# Reshaping a minibinder against a CHRD domain-containing protein

The starting design is a helical minibinder of 79 residues, and its target is a CHRD domain-containing protein from the FCB group, possibly just one domain of it. Every structure and binding outcome here is computed, and none has been measured.

Target: MEAEIQEVPLHLEVDNVKAKQVLTFKAHLSGDQEVPPAETNATGQTNFKLSKDGMELEYKLIVANIENVRMAHIHVAPVGVNGGVVAWLYPDGPPPQTIPGRTDGILTQGTITAGDLVGDLEGGSLQDLVDLMTAGQTYVNVHTDQFPGGEIRGQISANNKK

Starting binder: DEEENAEEATSAFLDKLFKYYNENDDPDEDDFEKFVKEVKKLIKKYLSDEELQEEMFKYFLEILEFLFFDFDDDDFFFQ

The predicted pose of the binder on its target:
Amino acid sequence: MEAEIQEVPLHLEVDNVKAKQVLTFKAHLSGDQEVPPAETNATGQTNFKLSKDGMELEYKLIVANIENVRMAHIHVAPVGVNGGVVAWLYPDGPPPQTIPGRTDGILTQGTITAGDLVGDLEGGSLQDLVDLMTAGQTYVNVHTDQFPGGEIRGQISANNKK
Amino acid sequence: DEEENAEEATSAFLDKLFKYYNENDDPDEDDFEKFVKEVKKLIKKYLSDEELQEEMFKYFLEILEFLFFDFDDDDFFFQ
Repeated sequence: MEAEIQEVPLHLEVDNVKAKQVLTFKAHLSGDQEVPPAETNATGQTNFKLSKDGMELEYKLIVANIENVRMAHIHVAPVGVNGGVVAWLYPDGPPPQTIPGRTDGILTQGTITAGDLVGDLEGGSLQDLVDLMTAGQTYVNVHTDQFPGGEIRGQISANNKK
Repeated sequence: DEEENAEEATSAFLDKLFKYYNENDDPDEDDFEKFVKEVKKLIKKYLSDEELQEEMFKYFLEILEFLFFDFDDDDFFFQ
């Protein structure tokens, strides 16, 4: 242990990022974020909110110009890497359910609890998922008949304003 | 063809909306109203049937409200 500790000014503003609460998250979905990139004009937007007691993660997912949506998930992986499914957004659980034809608008909304977690997070806590989302280690994507591995994808990040 | 142009314009508008929403940390009521005006212009440009115009406006309005309204709207029991 260092024996000579000088008085170090306390930086009261250093924790501004932590004071912005990690209760809300977002992702913008596009084809160029898929691995490999998907050539598509489809796009999407996903918003998340963690309840104040930390037991529920609400989600909203909107898409544009996308056809034959089969399913949508949260996956665990960093940018540029494909990872396993840890939660279902559409449908709210297996099996996949294809929406024939074009979708523009609200694809799904709902709530994820610890019991909804699958894959590597099965049996874990909702906080395990939230920690990964805060660390930028999760993404959302939407799977279609044309792109079964995913047509649009976006990395989840904390919302700086809320 | 007219229907294909409207679909492309719809998708371009939604992509613009999503990027704006994602890139701006504090979109407000003025932003919401500006997008409502853009939707009205889009609808009148590509659709002439008044019933279809009304249906498409309700559709876009639902999307705008879905994006711009906070998850926390149930905490206002102030009397």

The binder lays helices 1 and 3 across the target's strands and neighbouring loops. On helix 1, Glu7 and Ser11 bond to target Arg102, Phe18 covers target Thr43, Gly44, Gln45, Ile62 and Val63, and Tyr21 meets target Gln45 and Asn47. Loop residue Asp25 forms a salt bridge with target Lys26. On helix 3, Phe66 and Phe71 flank target Lys60.

Each variant is built on and compared with the template, the best design so far. Substitutions always refer to the binder.

## Leu67→Tyr/Asp72→Tyr

Leu67 packs against target Ile62, while Asp72 grazes target Lys49. With both substitutions, the binder is predicted to grip more loosely than the template. Tyr67 reaches target Gln45 as well as Ile62, but Tyr72 finds no lasting partner. Phe71 leaves target Glu58 and Lys60, and Glu7 loses its salt bridge, so the added bulk may disturb the fit.

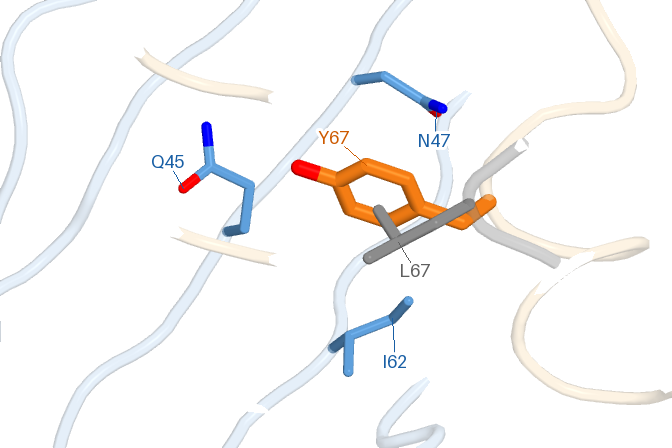
Leu67→Tyr beside target Gln45, Asn47 and Ile62, with the old side chain gray, the new one orange and target residues blue. Dashes in these pictures mark polar contacts in a single prediction; the text goes by what most predictions agree on, which may be fewer bonds.

## Phe18→Met/Asp26→Glu

Phe18 covers the target patch around Gly44 and Ile62, and Asp26 brushes target Lys161. Binding is expected to increase, and this variant becomes the template. Met18 keeps the patch and adds target His28, while Glu26 hydrogen-bonds to target Thr24 and lies against Asn159 and Lys161. Methionine's flexibility may suit this uneven surface, though glutamate's longer reach could matter just as much.

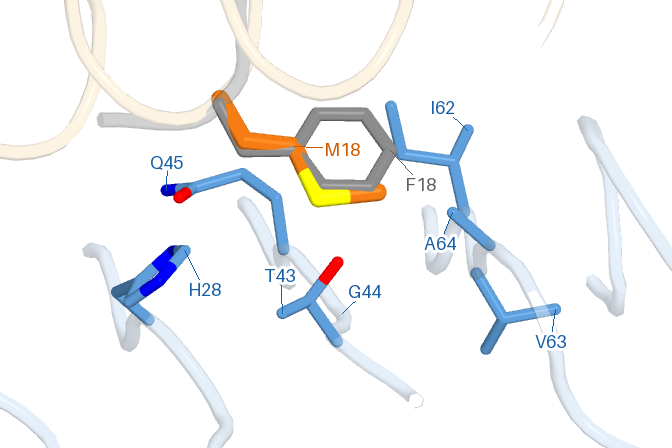
Phe18→Met among target His28, Thr43, Gly44, Gln45 and Ile62.

## Met18→Ser/Phe71→Leu

Met18 spans the target from His28 to Val63, whereas Phe71 now only skims target Gln109. In the prediction, this variant looks like a much worse binder. The pose shifts, and Leu71 has no steady contact. Ser18 hydrogen-bonds to target His28 and Gln45 but abandons Ile62 and Val63, suggesting that polar bonds cannot replace nonpolar coverage here.

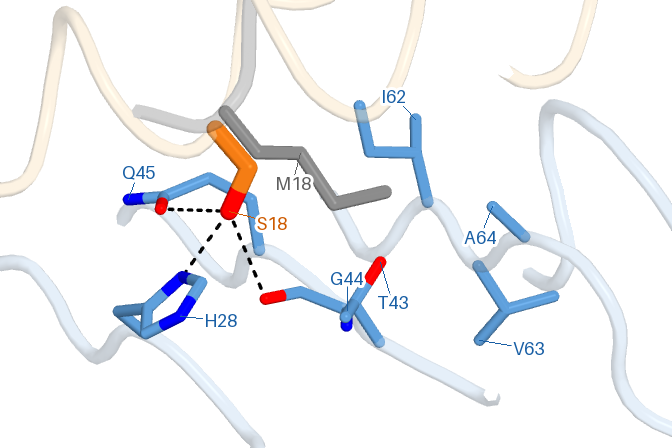
Met18→Ser with target His28, Gln45, Ile62 and Val63.

## Tyr59→Lys/Phe69→Ser

Tyr59 hydrogen-bonds to the backbone of target Asp104, and Phe69 uses its own backbone to bond to target Lys60. The modelled interaction is reinforced, and both substitutions enter the template. Lys59 hardly reaches Asp104, but Ser69 keeps the backbone bond and adds a side-chain bond to Lys60. That bond may help, as may the easing of an unfavorable approach between binder Asp70 and target Glu58.

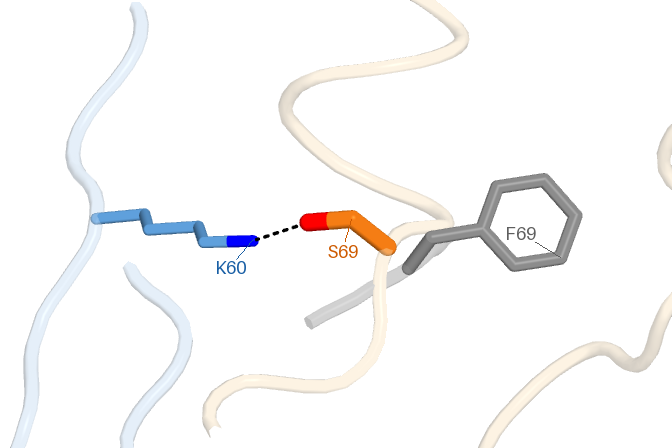
Phe69→Ser next to target Lys60.

## Tyr21→Phe/Phe66→Leu

Tyr21 rests on target Gln45 and Asn47. Phe66 packs against target Lys60, Ile62, Ile106 and Gln109. Predicted recognition is greatly improved, making this the template. Phe21 retains only Gln45, and Leu66 gives up Ile62, yet binder Asp70 gains packing and a backbone bond with target Lys49. Smaller side chains may let the helices settle more comfortably, although neither substitution is tested alone.

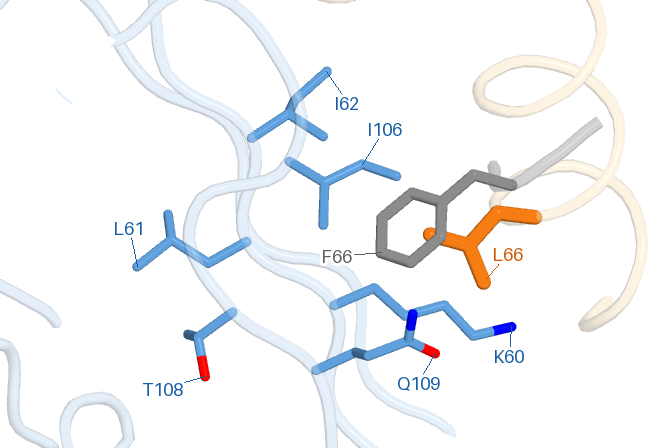
Phe66→Leu among target Lys60, Ile62, Ile106 and Gln109.

## Glu7→Met/Phe21→Glu

Glu7 pairs with target Arg102, and Phe21 lies on target Gln45. Once both are replaced, the predicted grip is far looser, and no reliable pose emerges. Methionine cannot form the salt bridge, and glutamate puts a charge where a ring was, so either could be responsible.

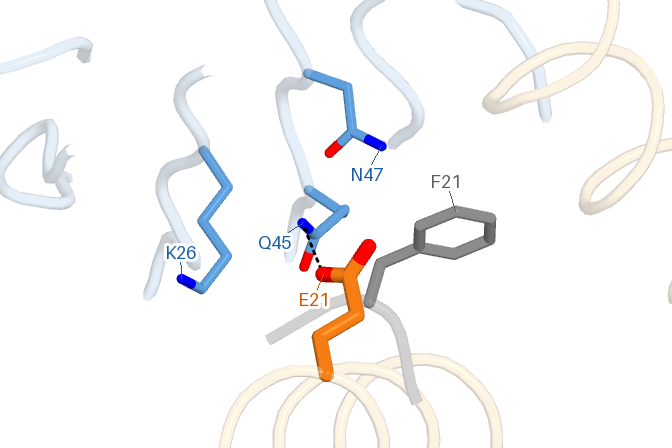
Phe21→Glu near target Lys26, Gln45 and Asn47.

## Glu26→Asp/Asp70→Arg

Glu26 now hydrogen-bonds to the backbone of target Lys162. Asp70 sits between target Lys49 and Lys60, forming a salt bridge with the latter despite nearby Glu58. Binding is expected to fall sharply. The shorter Asp26 scarcely reaches Lys162, and Arg70 holds no stable contact. The two lysines probably repel arginine more than Glu58 attracts it.

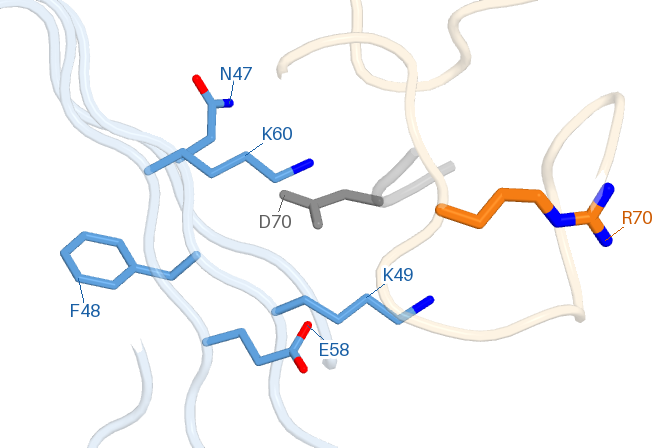
Asp70→Arg with target Lys49, Glu58 and Lys60.

## Asp25→Asn/Phe71→Ala

Asp25 forms a salt bridge with target Lys26 and contacts target Asn159 and Asn160, while Phe71 leans on target Thr24. This variant looks like a far weaker binder in the model. Asn25 keeps only Asn159. Ala71 moves to target Lys49 and Glu58, and Asp70 loses its packing on both lysines. Removing the charge at 25 plausibly costs an anchor, though the missing ring may contribute.

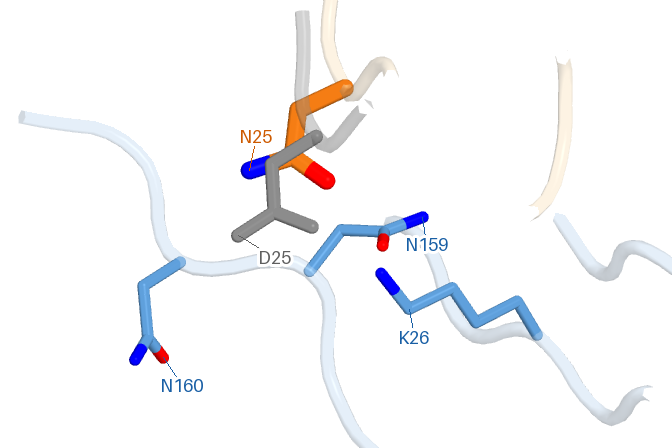
Asp25→Asn beside target Lys26, Asn159 and Asn160.

## Ile63→Asp/Phe77→Leu

Ile63 packs against target Ile106, and Phe77 has no regular target partner. The computed interaction is undermined. Asp63 still touches Ile106, Leu77 stays unengaged, and Asp70 loses its backbone bond to target Lys49. A carboxylate is probably a poor neighbour for isoleucine, which offers nothing in return for the water it sheds.

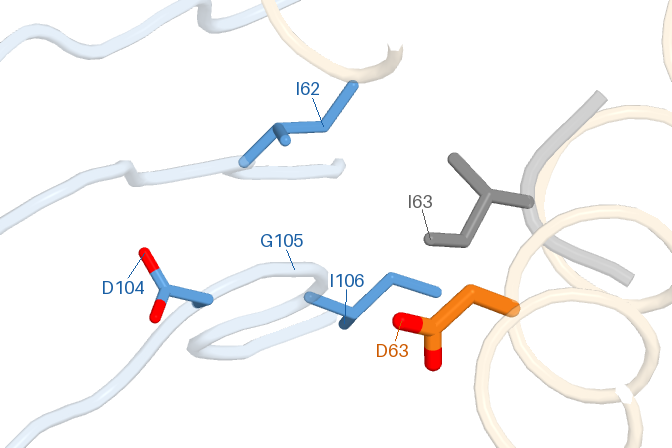
Ile63→Asp with target Ile62, Asp104, Gly105 and Ile106.

## Met18→Ala/Asn22→Lys

Met18 fills its broad patch, now including target Ala64, and Asn22 rests against target His28. Predicted recognition is much poorer than the template's. Ala18 touches only His28, and Lys22 just brushes the like-charged target Lys26. Binder Leu14 moves onto target Ile62 and Val63, apparently without making up for the lost methionine.

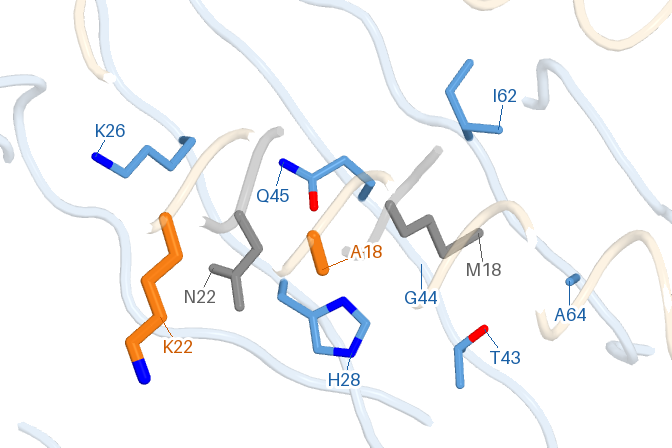
Met18→Ala/Asn22→Lys with target Lys26, His28, Gln45 and Ile62.

## Ser69→Trp/Asp73→Glu

Ser69 hydrogen-bonds to target Lys60, and Asp73 makes a salt bridge with target Lys49. With these substitutions, the binder should hold far more loosely, by prediction. Trp69 spreads over target Asn47, Phe48, Lys49, Glu58 and Lys60, but Glu73 loses its partner, and Asp70 its backbone bond to Lys49. Broad packing seems a poor exchange for polar bonds to these lysines.

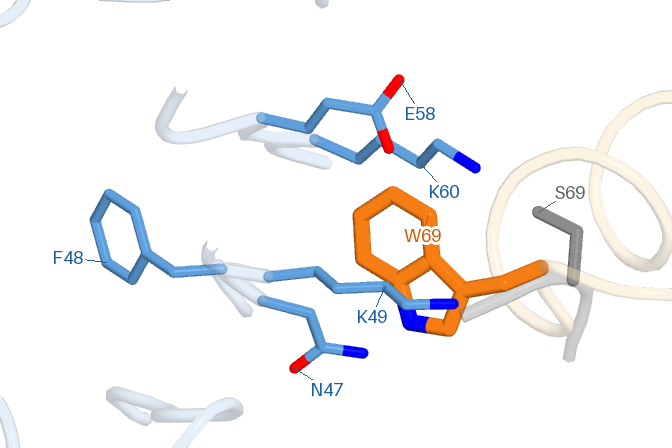
Ser69→Trp over target Asn47, Phe48, Lys49, Glu58 and Lys60.

## Phe21→Ser/Glu26→Trp

Phe21 covers target Gln45, and Glu26 bonds to the backbone of target Lys162. Binding is expected to decrease steeply. Ser21 still touches Gln45, while Trp26 lies over target Thr24, Asn47, Phe48 and Lys49. Binder Asp25 loses its bond to target Asn160, so the large ring may draw the loop away from the target's tail.

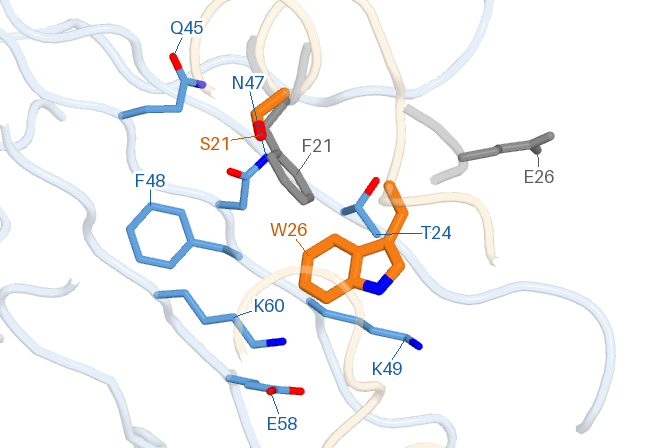
Phe21→Ser/Glu26→Trp near target Thr24, Gln45, Asn47 and Lys49, with the old binder laid onto the new pose.

## Leu14→Val/Asp70→Asn

Leu14 packs on target Ala64, Asp104 and Gly105, and Asp70 engages target Lys49 and Lys60. The modelled variant looks like a considerably worse binder. Val14 touches target Ile62 and Ala64 but leaves the Asp104 loop. Asn70 keeps its packing and hydrogen-bonds to Lys60, without the salt bridge. As with arginine, the missing negative charge may matter, though valine is also less comfortable in a helix.

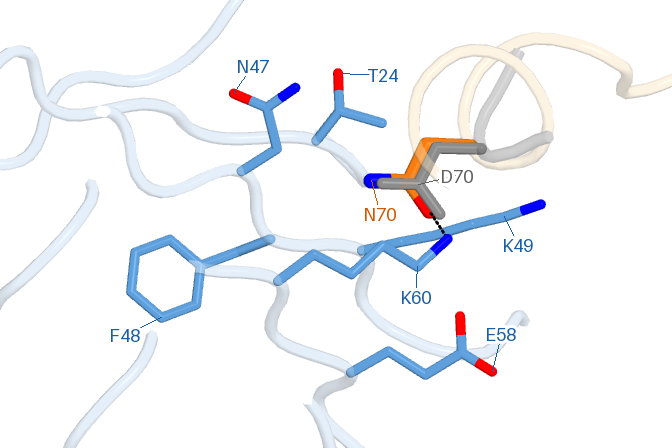
Asp70→Asn with target Lys49, Glu58 and Lys60.

## Asn22→Phe/Lys59→Val

Asn22 sits against target His28, while Lys59 makes only glancing contact with target Asp104. The predicted interaction is severely undermined, with no trustworthy pose. Phenylalanine might crowd His28, or valine might unsettle helix 3, but there are no dependable contacts to decide between them.

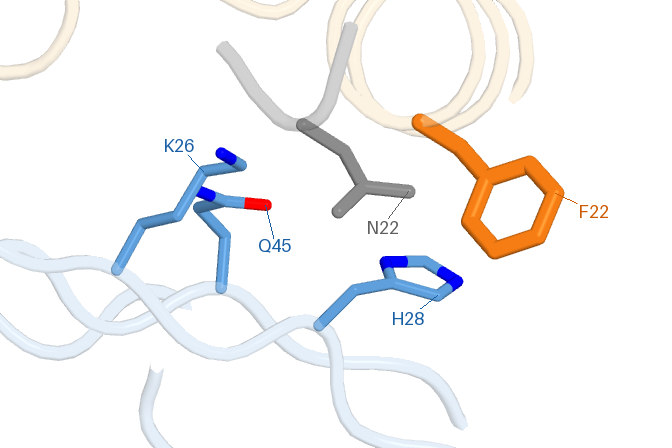
Asn22→Phe near target Lys26, His28 and Gln45.

## Asp15→Gly/Phe71→His

Asp15 lightly touches target Thr43, and Phe71 packs against target Thr24. Computed recognition is poorer than in the template. Neither new residue keeps a steady contact, and the remaining interface holds. Losing the packing on Thr24 may count, as may glycine's tendency to loosen a helix.

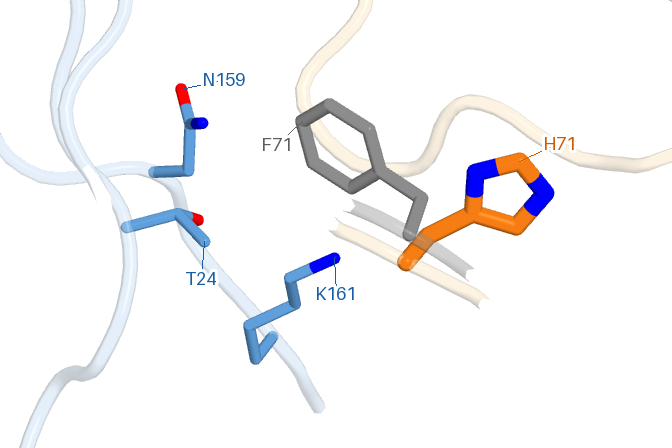
Phe71→His with target Thr24, Asn159 and Lys161.

## Phe21→Met/Asp25→Leu

Phe21 lies on target Gln45, and Asp25 links target Lys26 with the tail at Asn160. After these changes, the predicted grip is much looser. Met21 extends to target Asn47 and Ile62, and Leu25 packs on target Thr24 and Lys26. The salt bridge at 25 is gone, as it is with asparagine, and binder Glu7 and Leu66 also lose polar bonds. The extra packing apparently cannot compensate.

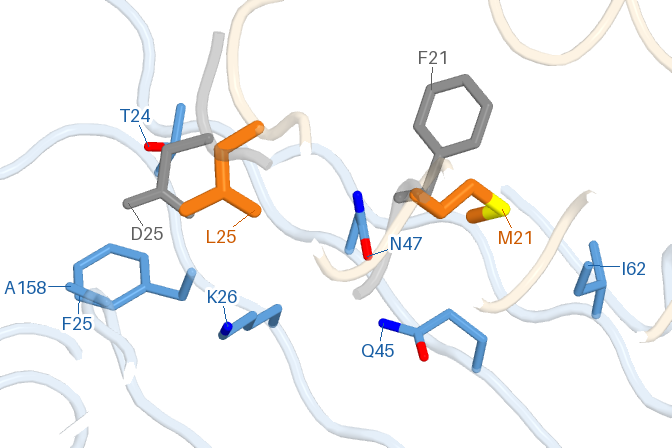
Phe21→Met/Asp25→Leu with target Thr24, Lys26, Gln45, Asn47 and Ile62, the old binder laid onto the new pose.

## Asn22→Val/Glu26→Tyr

Asn22 contacts target His28, and Glu26 bonds to target Lys162's backbone. Binding is expected to drop substantially. Val22 stays on His28, but Met18 loses it. Tyr26 packs against target Asn159 and Lys161 without the Lys162 bond. As with tryptophan, a ring seems to suit this lysine-rich tail less than a long acidic side chain does.

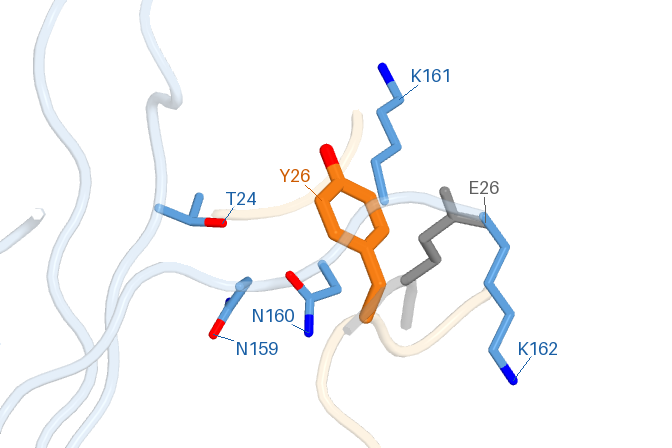
Glu26→Tyr beside target Asn159, Asn160, Lys161 and Lys162.

## Met18→Thr/Phe21→His

Met18 and Phe21 both pack on target Gln45, with Met18 also covering the patch around target Ile62. This variant looks like a far worse binder in the prediction, and its pose is uncertain. Threonine, like serine and alanine, is probably too short for that patch, although the more polar ring at 21 could share the blame.

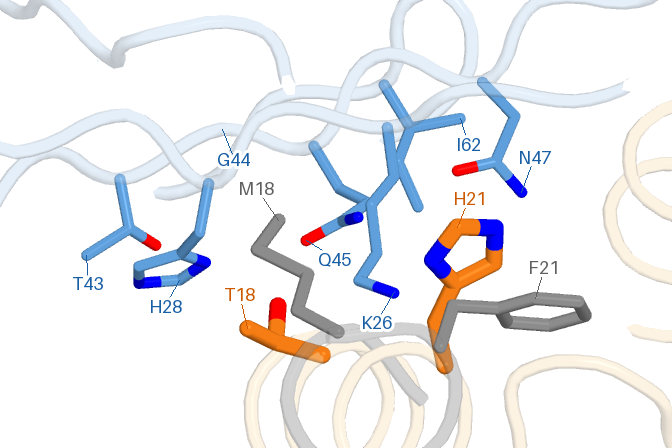
Met18→Thr/Phe21→His near target His28, Gln45 and Ile62, with the variant laid onto the earlier design's pose.

## What this target wants

The best design carries Phe18→Met/Tyr21→Phe/Asp26→Glu/Tyr59→Lys/Phe66→Leu/Phe69→Ser. It is predicted to bind far better than the starting design, with a confidently modelled interface.

Final binder: DEEENAEEATSAFLDKLMKYFNENDEPDEDDFEKFVKEVKKLIKKYLSDEELQEEMFKKFLEILELLFSDFDDDDFFFQ

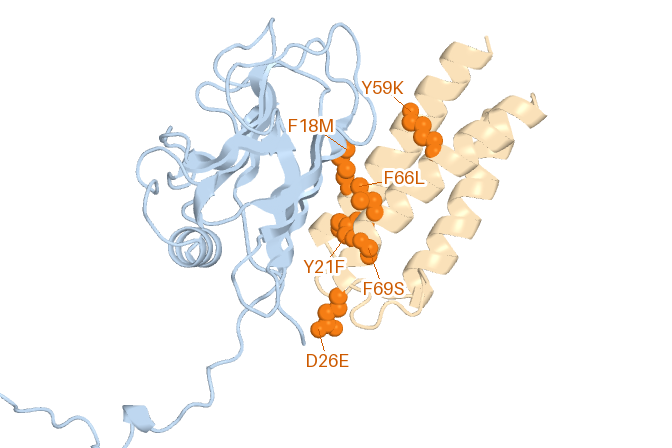
The whole final complex, with the target pale blue, the binder pale orange and side chains that differ from the start as orange spheres.

Because substitutions come in pairs, each preference is an inference. The predictions favor a nonpolar centre: a long methionine at 18 over target Gly44, Gln45 and Ile62, phenylalanine at 21 on target Gln45, and leucine at 14 by target Ala64. On helix 3, they favor aliphatic side chains at 63, 66 and 67, facing target Ile106 and Lys60, with Phe71 kept against target Thr24.

Around this centre, they favor acidic and small polar side chains. Glu7 pairs with target Arg102, Asp25 with target Lys26, Asp70 with target Lys60, and Asp73 with target Lys49. Ser69 adds a bond to target Lys60, Asn22 fits beside target His28, and Glu26 reaches the target's tail.

The predictions argue against short side chains at 18, polar ones at 21, a charge at 63, and loss of the negative charge at 25 or 70. They also discourage large rings at 22, 26 and 69, since even where a ring gains packing, it tends to displace the polar bonds that hold the edges of this interface.